Interviewer: The target is a bacterial Dabb family protein, possibly a single domain of it: MIYHQVRLALRPDAPADQVQHVLGLMRELGDKLDVVEYHLVGRDLSDDFEYGAIYALKDVDAYRTYMYDPLHRQIDSLGLPLVANMTSHDLTDDPDPEIDAKIAQVHSDRFTDHPELLDLVGGLGSYEGSGVPDGDAPKSA

The starting binder is a nanobody, numbered sequentially along its chain: QVQLVESGGGLVQVGGSLRLSCVVSGSINVLLKIGWYRQAPGKRREMVADIFIGGNTNYAGSVKGRFTISRDNAKKTSYLQMNNVKPEDTGVYYCRLNFFGTYWGQGTQVTVSS

Co-folded model of the target and the binder:
């Protein structure tokens, strides 16, 4: 299983109705796709984030199907302009020692296939990825 | 599958300049966040600078105004321009890539001499 998790901090000027619309699309994505075994879209109870989501996916093939769905791209197009900062985090019990590299390859392929996503992601203040310990590094905003 | 190769390290005099390069090769096509860390003998590895794909930069307070990070996406390369170097800048400089995971280079030695 791969538990794909996102945490979203909104821009101060993000319209509330547009935010709720995108959260609705994120729920619809979880309801629509057979590869999504469980999903949750809701409030993040931290001081740093406002909303988040979890999508449970069986394996890397399911993860790729989820990431490549046209509704996921629509969510990116409508949602990323509303977001100031986000995190993307994958938690797994899969014993494959290469699963992190395979997940990274899904993302690399997706940016290659849809280069407009680079502009959307580049507009974020920050984007912290899965498996990134900051060790002795300064925390980013 | 992914390799980070640092170059440009060496001996430099106090007040001098040095330019480090990090070339990323392999299956990752996008440098989401790339940066430089350093480790002096007997100290922990510390962040020096990083640059996000959107162009935002971050610097350690000890190097701000002296060092400049840049990137060339077409070459999959990051540069660290080190100006007005000080003895405390001596150490091994490591390239770090953040792309849905963390990747490190082997390091390049920078030695600042009087």
């Amino acid at each position: 299983m791969i538990y794909h998790q996102v945490r979203l901090a909104l821009r101060p000027d993000a319209p509330a109705d547009q935010v709720q619309h995108v959260l609705g699309l994120m729920r619809e994505l979880g309801d629509k796709l057979d590869v999504v075994e469980y999903h949750l879209v809701g409030r993040d109870l931290s001081d740093d984030f406002e909303y988040g989501a979890i999508y449970a996916l069986k394996d890397v093939d399911a993860y790729r199907t989820y990431m490549y769905d046209p509704l996921h791209r629509q969510i990116d197009s409508l949602g990323l302009p509303l977001v100031a900062n986000m995190t993307s985090h994958d938690l797994t019990d899969d014993p494959d020692p290469e699963i992190d590299a395979k997940i990274a390859q899904v993302h690399s392929d997706r940016f290659t296939d849809h280069p407009e996503l680079l502009d959307l992601v580049g507009g974020l203040g920050s984007y912290e990825g899965s498996g990134v310990p900051d060790g002795d590094a300064p925390k980013s905003a | 599958q992914v390799q980070l190769v640092e170059s440009g390290g060496g001996l430099v005099q106090v007040g001098g300049s040095l330019r480090l390069s990090c070339v990323v090769s392999g299956s990752i096509n996008v440098l989401l966040k790339i940066g430089w860390y350093r480790q002096a003998p007997g100290k922990r590895r510390e962040m020096v600078a990083d640059i996000f794909i959107g162009g935002n930069t971050n610097y350690a307070g000890s190097v701000k105004g002296r060092f400049t990070i840049s990137r060339d996406n077409a070459k999959k390369t990051s540069y660290l321009q080190m100006n007005n170097v000080k003895p405390e800048d001596t150490g091994v400089y490591y390239c770090r890539l953040n792309f849905f995971g963390t990747y490190w280079g082997q390091g390049t030695q920078v030695t600042v001499s009087s």

Where do they meet?

Designer: The nanobody's CDR loops rest on the target's helical residues from Ala104 to Gly122 and on the stretch that follows, including Tyr127 and Glu128. Every structure and outcome here is a computed prediction, not a laboratory measurement.

Interviewer: The first round is S27N+F99V. In CDR1, Ser27 hydrogen-bonds to target Gln105 and Ser108, and in CDR3, Phe99 packs against target Ala104, His107, Ser108 and Phe111. Does predicted binding rise, fall or hold?

Designer: It falls sharply, and no reliable pose emerges. Valine probably covers too little of that helix face, though either change could be responsible.

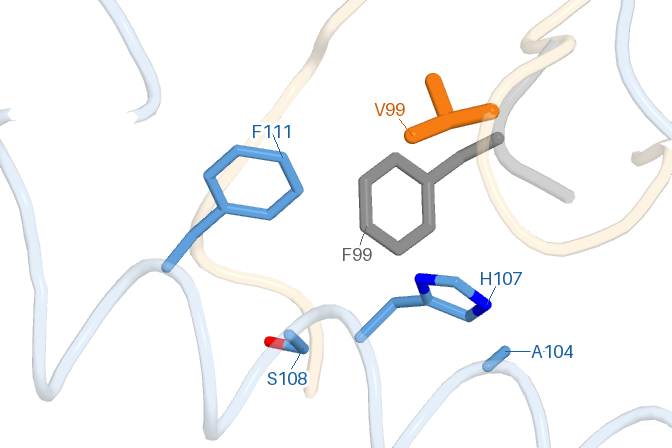
F99V beside target Ala104, His107, Ser108 and Phe111, with the old side chain gray, the new one orange and target residues blue. Dashes in these pictures mark polar contacts in a single prediction; the text goes by what most predictions agree on, which may be fewer bonds.

Interviewer: Next is I53V in CDR2, where Ile53 grazes target Leu118, Val121 and Gly122. What is the net effect?

Designer: Essentially none is predicted, so the starting design remains the current lead. Valine still brushes Val121 and Gly122, and the missing carbon apparently contributes little.

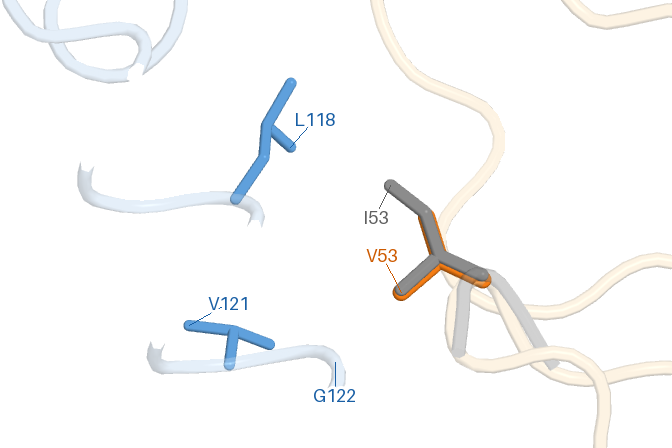
I53V with target Leu118, Val121 and Gly122.

Interviewer: L32A+I53N changes that same isoleucine along with CDR1's Leu32, which lies against target Tyr127. Does the binder attach better?

Designer: No, it is predicted to attach less well, and its placement is uncertain. Shortening one hydrophobic side chain and making another polar may both weaken the packing.

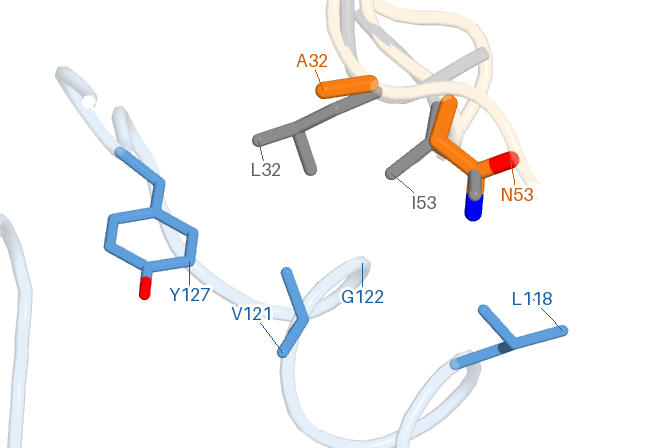
L32A+I53N laid onto the earlier pose, with target Leu118, Val121, Gly122 and Tyr127.

Interviewer: CDR3's Phe100 sits against target Ser88, His107, Phe111 and Tyr127. Does F100M compromise binding?

Designer: Yes, in the prediction, and there is no dependable pose. Flexible methionine may brace this aromatic pocket less well than a stiffer side chain.

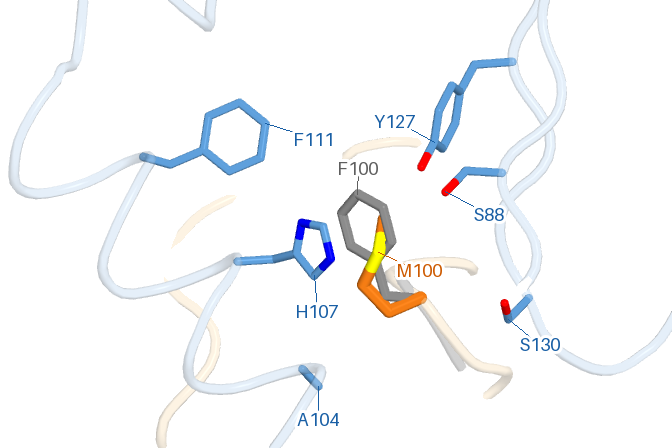
F100M among target Ser88, His107, Phe111 and Tyr127.

Interviewer: In CDR1, Lys33 forms a salt bridge with target Glu128, and in CDR3, Arg96 just reaches target Val132. How would you classify K33A+R96M?

Designer: As a large predicted decrease, with no settled pose. Removing both positive charges plausibly costs attraction to this acidic stretch of the target.

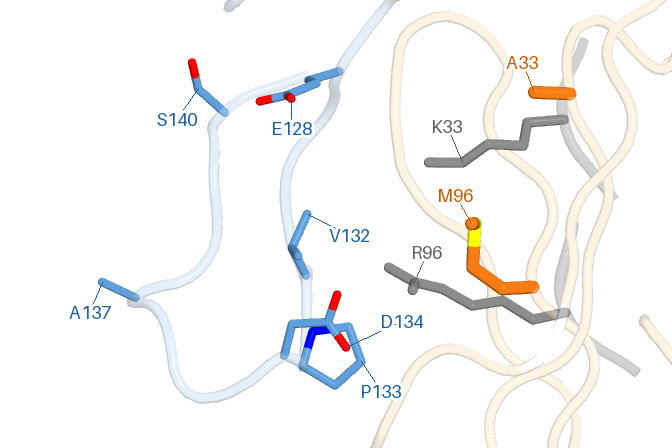
K33A+R96M near target Glu128, Val132 and Asp134.

Interviewer: F100I returns to the phenylalanine facing target His107 and Phe111. What is the net result?

Designer: No net effect is predicted, and the current lead stays. The pose shifts: isoleucine packs on His107 while its backbone hydrogen-bonds to target Tyr127 and Ser130, and the binder's Arg96 pairs with target Glu128. These gains may offset the lost ring.

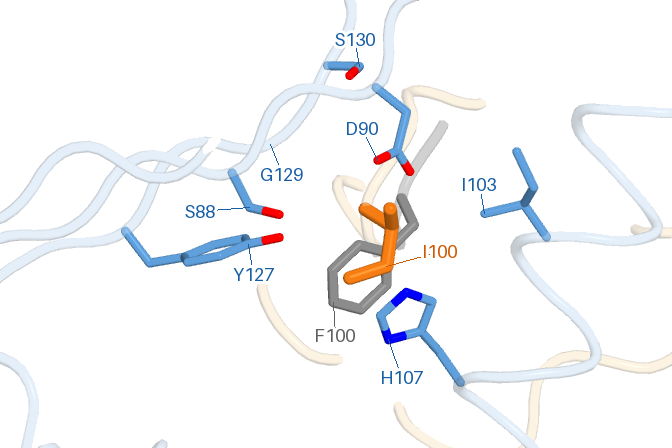
F100I with target His107, Tyr127 and Ser130.

Interviewer: S27D+G54S alters the serine bonded to target Gln105 and Ser108, plus a CDR2 glycine that skims target Gly122. Is attachment any better?

Designer: No, it is modelled about as before, and neither change is kept. The Gln105 bond goes but the backbone bond to Ser108 survives, and Ser54 still only skims Gly122. In the shifted pose, the binder's Arg96 bridges to target Glu128, perhaps compensating.

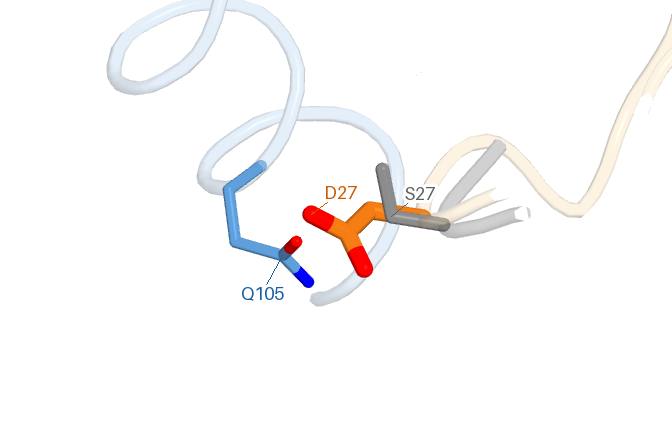
S27D beside target Gln105.

Interviewer: In CDR1, Ile28 lightly touches target Ser108 and Lys33 pairs with target Glu128. Does I28V+K33F set binding back?

Designer: Yes, it is predicted to. Valine keeps the light touch, while phenylalanine gives up the salt bridge and merely grazes target Tyr127. That exchange is the likelier cause, though it isn't isolated.

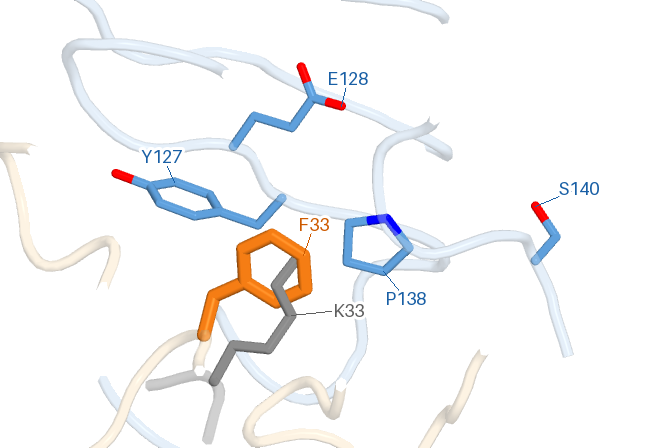
K33F near target Tyr127 and Glu128.

Interviewer: Now F100W+T102S, both in CDR3. Phe100 occupies the pocket by target His107, and Thr102 brushes target Val132. Up, down or unchanged?

Designer: Predicted binding goes up, and this becomes the current lead. Tryptophan keeps the old packing, extends it to target Ala104 and Ser130, and hydrogen-bonds to Ser88 and His107. Ser102 settles against Val132. A larger ring with a hydrogen-bond donor seems suited to this partly polar pocket, but the changes arrive together.

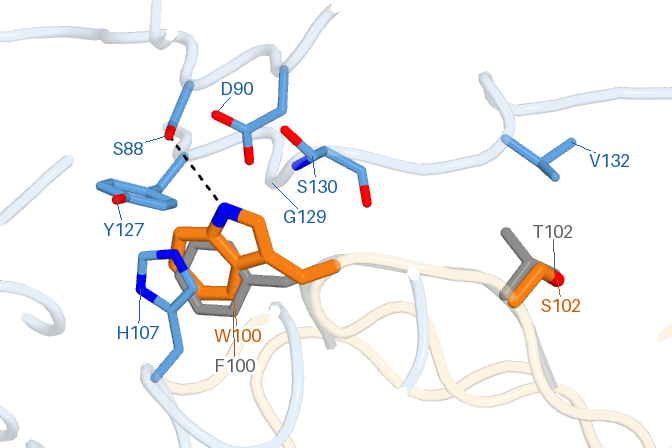
F100W+T102S with target Ser88, His107, Tyr127, Ser130 and Val132.

Interviewer: Leu32 rests on target Tyr127. What does L32V do overall?

Designer: It gives a predicted net loss. Valine still packs on Tyr127, so the contacts don't explain it.

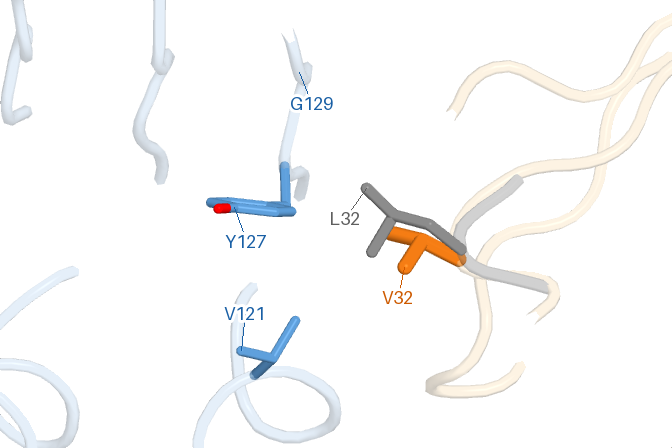
L32V with target Val121 and Tyr127.

Interviewer: L32F+R96S changes that leucine and Arg96, which now packs on target Val132 and hydrogen-bonds to the backbone there and at Pro133. Does it attach better?

Designer: No, far less well by prediction, with no trustworthy pose. Serine is probably too short to reach that backbone, and phenylalanine may crowd its surroundings.

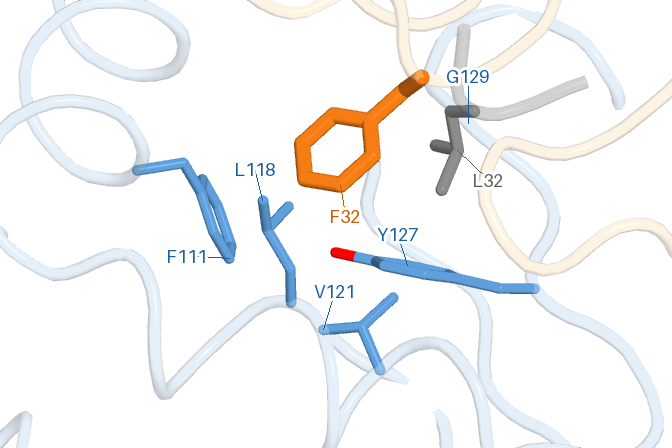
L32F among target Phe111, Leu118, Val121 and Tyr127.

Interviewer: CDR2's Phe52 covers target Val121, Leu124, Ser126 and Tyr127, while Trp100 fills its pocket. Does F52I+W100H compromise binding?

Designer: Yes, severely, according to the prediction. Isoleucine makes only glancing contact. Histidine hydrogen-bonds to target His107 and Tyr127 but packs on His107 alone. Shrinking both side chains likely sacrifices too much buried surface.

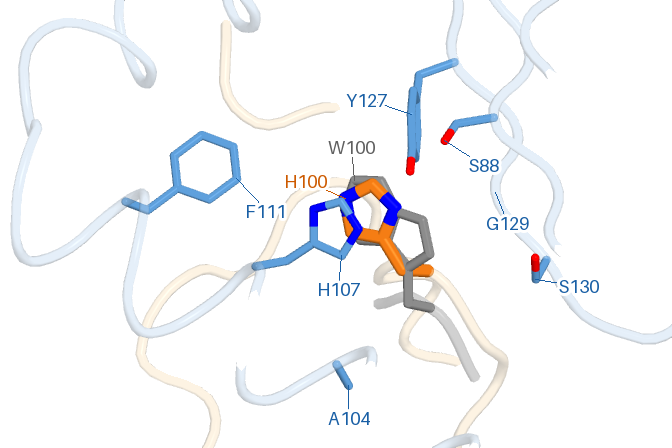
W100H with target His107, Phe111 and Tyr127.

Interviewer: F52L+F99S replaces that same Phe52 and the ring lying on the target helix around Ser108. Which way does binding move?

Designer: It is predicted to decrease. The pose shifts, leucine packs only on target Leu124 and Ser126, and serine finds no lasting partner. The binder's Ser27 also loses its hydrogen bonds. Both rings may help seat the binder.

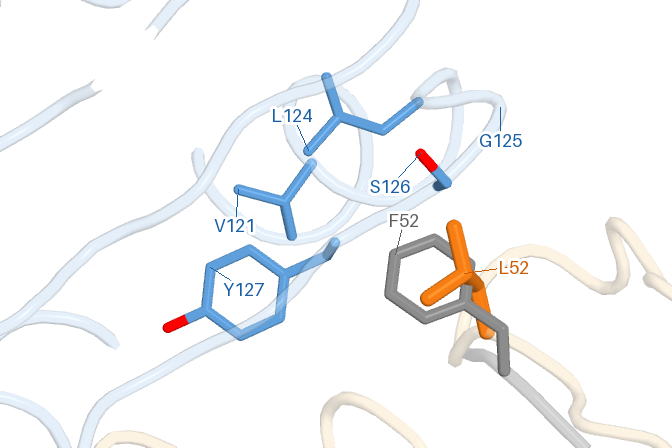
F52L with target Val121, Leu124, Ser126 and Tyr127.

Interviewer: F52M+Y103R pairs the Phe52 position with CDR3's Tyr103, which only just meets target Ala104. The net effect?

Designer: A large predicted loss, with the pose unresolved. Methionine may be a poor substitute for a flat ring, and arginine could disturb CDR3, but their shares can't be separated.

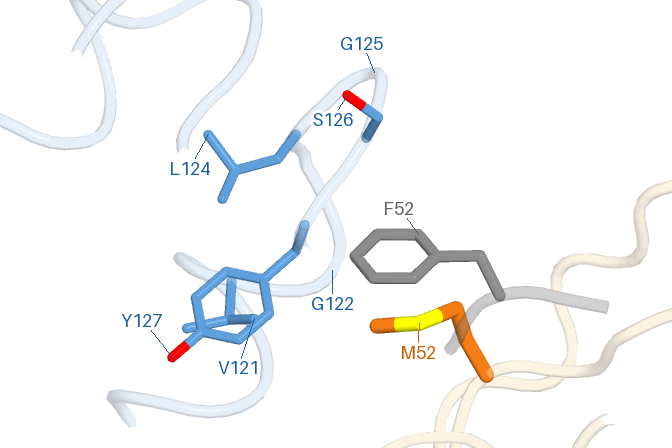
F52M near target Val121, Leu124 and Tyr127.

Interviewer: W100F keeps Ser102 and swaps out the tryptophan bonded to target Ser88 and His107. Is attachment better?

Designer: No, it is predicted to be weaker. Phenylalanine loses those hydrogen bonds and the packing on target Ala104 and Ser130. This isolates tryptophan as a contributor to the current lead.

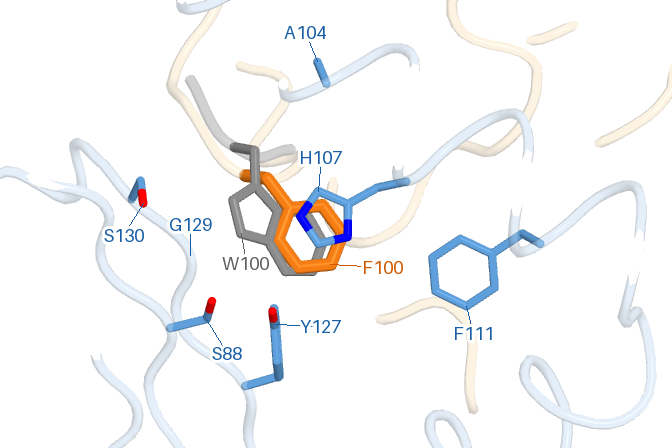
W100F with target Ser88, Ala104, His107 and Ser130.

Interviewer: CDR2's Asp50 sits near a like charge, target Asp134. Does D50K cost any binding?

Designer: Yes, the prediction is worse. Lysine does form a salt bridge with Asp134, but the binder's Phe52 comes off target Leu124 and Tyr127. That lost packing may outweigh the new charge pair.

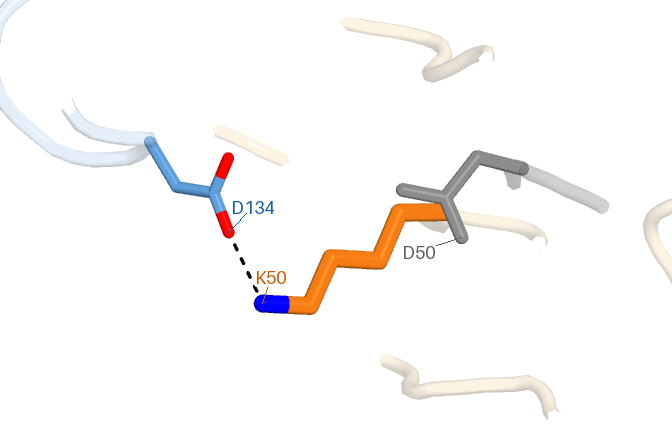
D50K beside target Asp134.

Interviewer: CDR3's Asn98 makes faint contact with target Val132 and Asp134. How do you classify N98M?

Designer: As a predicted increase, making it the current lead. Methionine packs on target Val132 and Pro133, and the binder's Leu32 and Lys33 also close onto Val132. Lys33 loses its salt bridges to target Glu128 and Asp134, while the Asp50 repulsion disappears. A nonpolar side chain apparently suits this valine-proline patch.

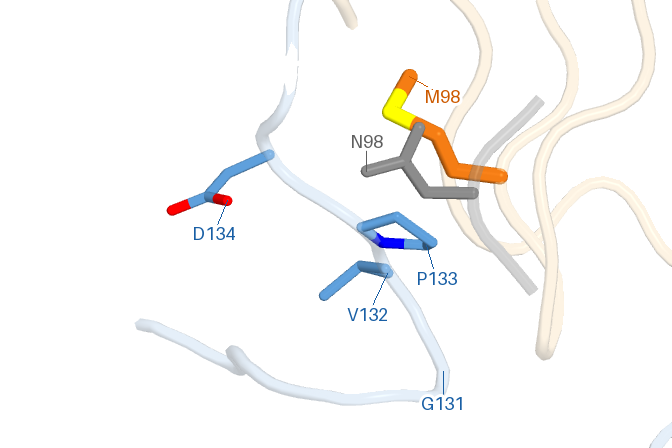
N98M with target Val132, Pro133 and Asp134.

Interviewer: Ile53 now packs on target Leu118, and Arg96 hydrogen-bonds to the target backbone at Pro133 and Gly135. What is the net effect of I53V+R96K?

Designer: A predicted net gain, so both changes carry forward. Valine eases away from Leu118, lysine keeps the backbone bonds, and the binder's Ile28 gains packing on target Gln105. I53V was neutral earlier, which hints at lysine, but the background differs and the contacts offer no clear explanation.

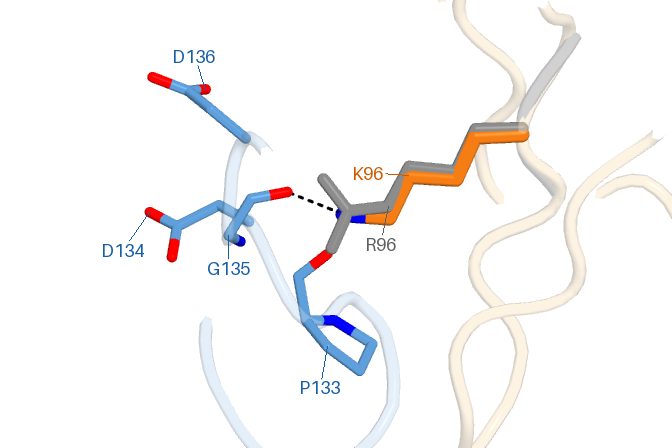
R96K with target Pro133, Asp134 and Gly135.

Interviewer: Which design is best overall?

Designer: This one, carrying I53V+R96K+N98M+F100W+T102S. Its interface is modelled confidently, and it is predicted to bind far better than the start: QVQLVESGGGLVQVGGSLRLSCVVSGSINVLLKIGWYRQAPGKRREMVADIFVGGNTNYAGSVKGRFTISRDNAKKTSYLQMNNVKPEDTGVYYCKLMFWGSYWGQGTQVTVSS

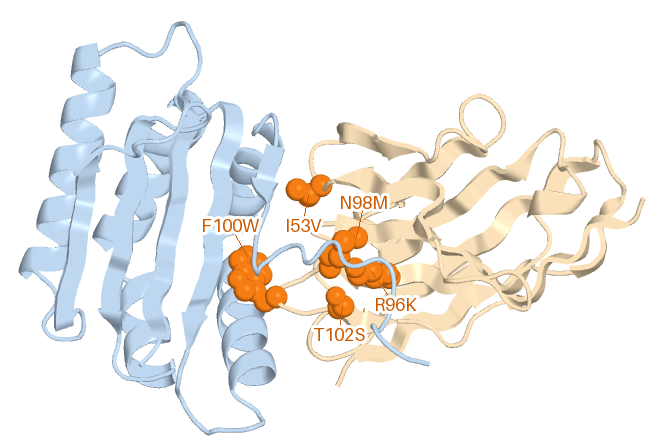
The final complex, with the target pale blue, the binder pale orange and side chains that differ from the start as orange spheres.

Interviewer: What does this target want from a binder?

Designer: The predictions favor aromatic coverage of its helices. Binder position 100 does best with tryptophan, packing and hydrogen-bonding at target His107. Phenylalanines at 99 and 52 cover the areas around target Phe111 and Val121, although they were only replaced alongside other changes.

Along the target's loop from Val132 to Gly135, the predictions favor nonpolar methionine at binder position 98 and a long, positive hydrogen-bond donor at 96. They also support keeping Leu32 and Lys33 in CDR1, while position 53 accepts either isoleucine or valine.

They argue against shortening Leu32, removing the binder's rings or the positive charges at 33 and 96, and gaining a salt bridge at the expense of existing packing.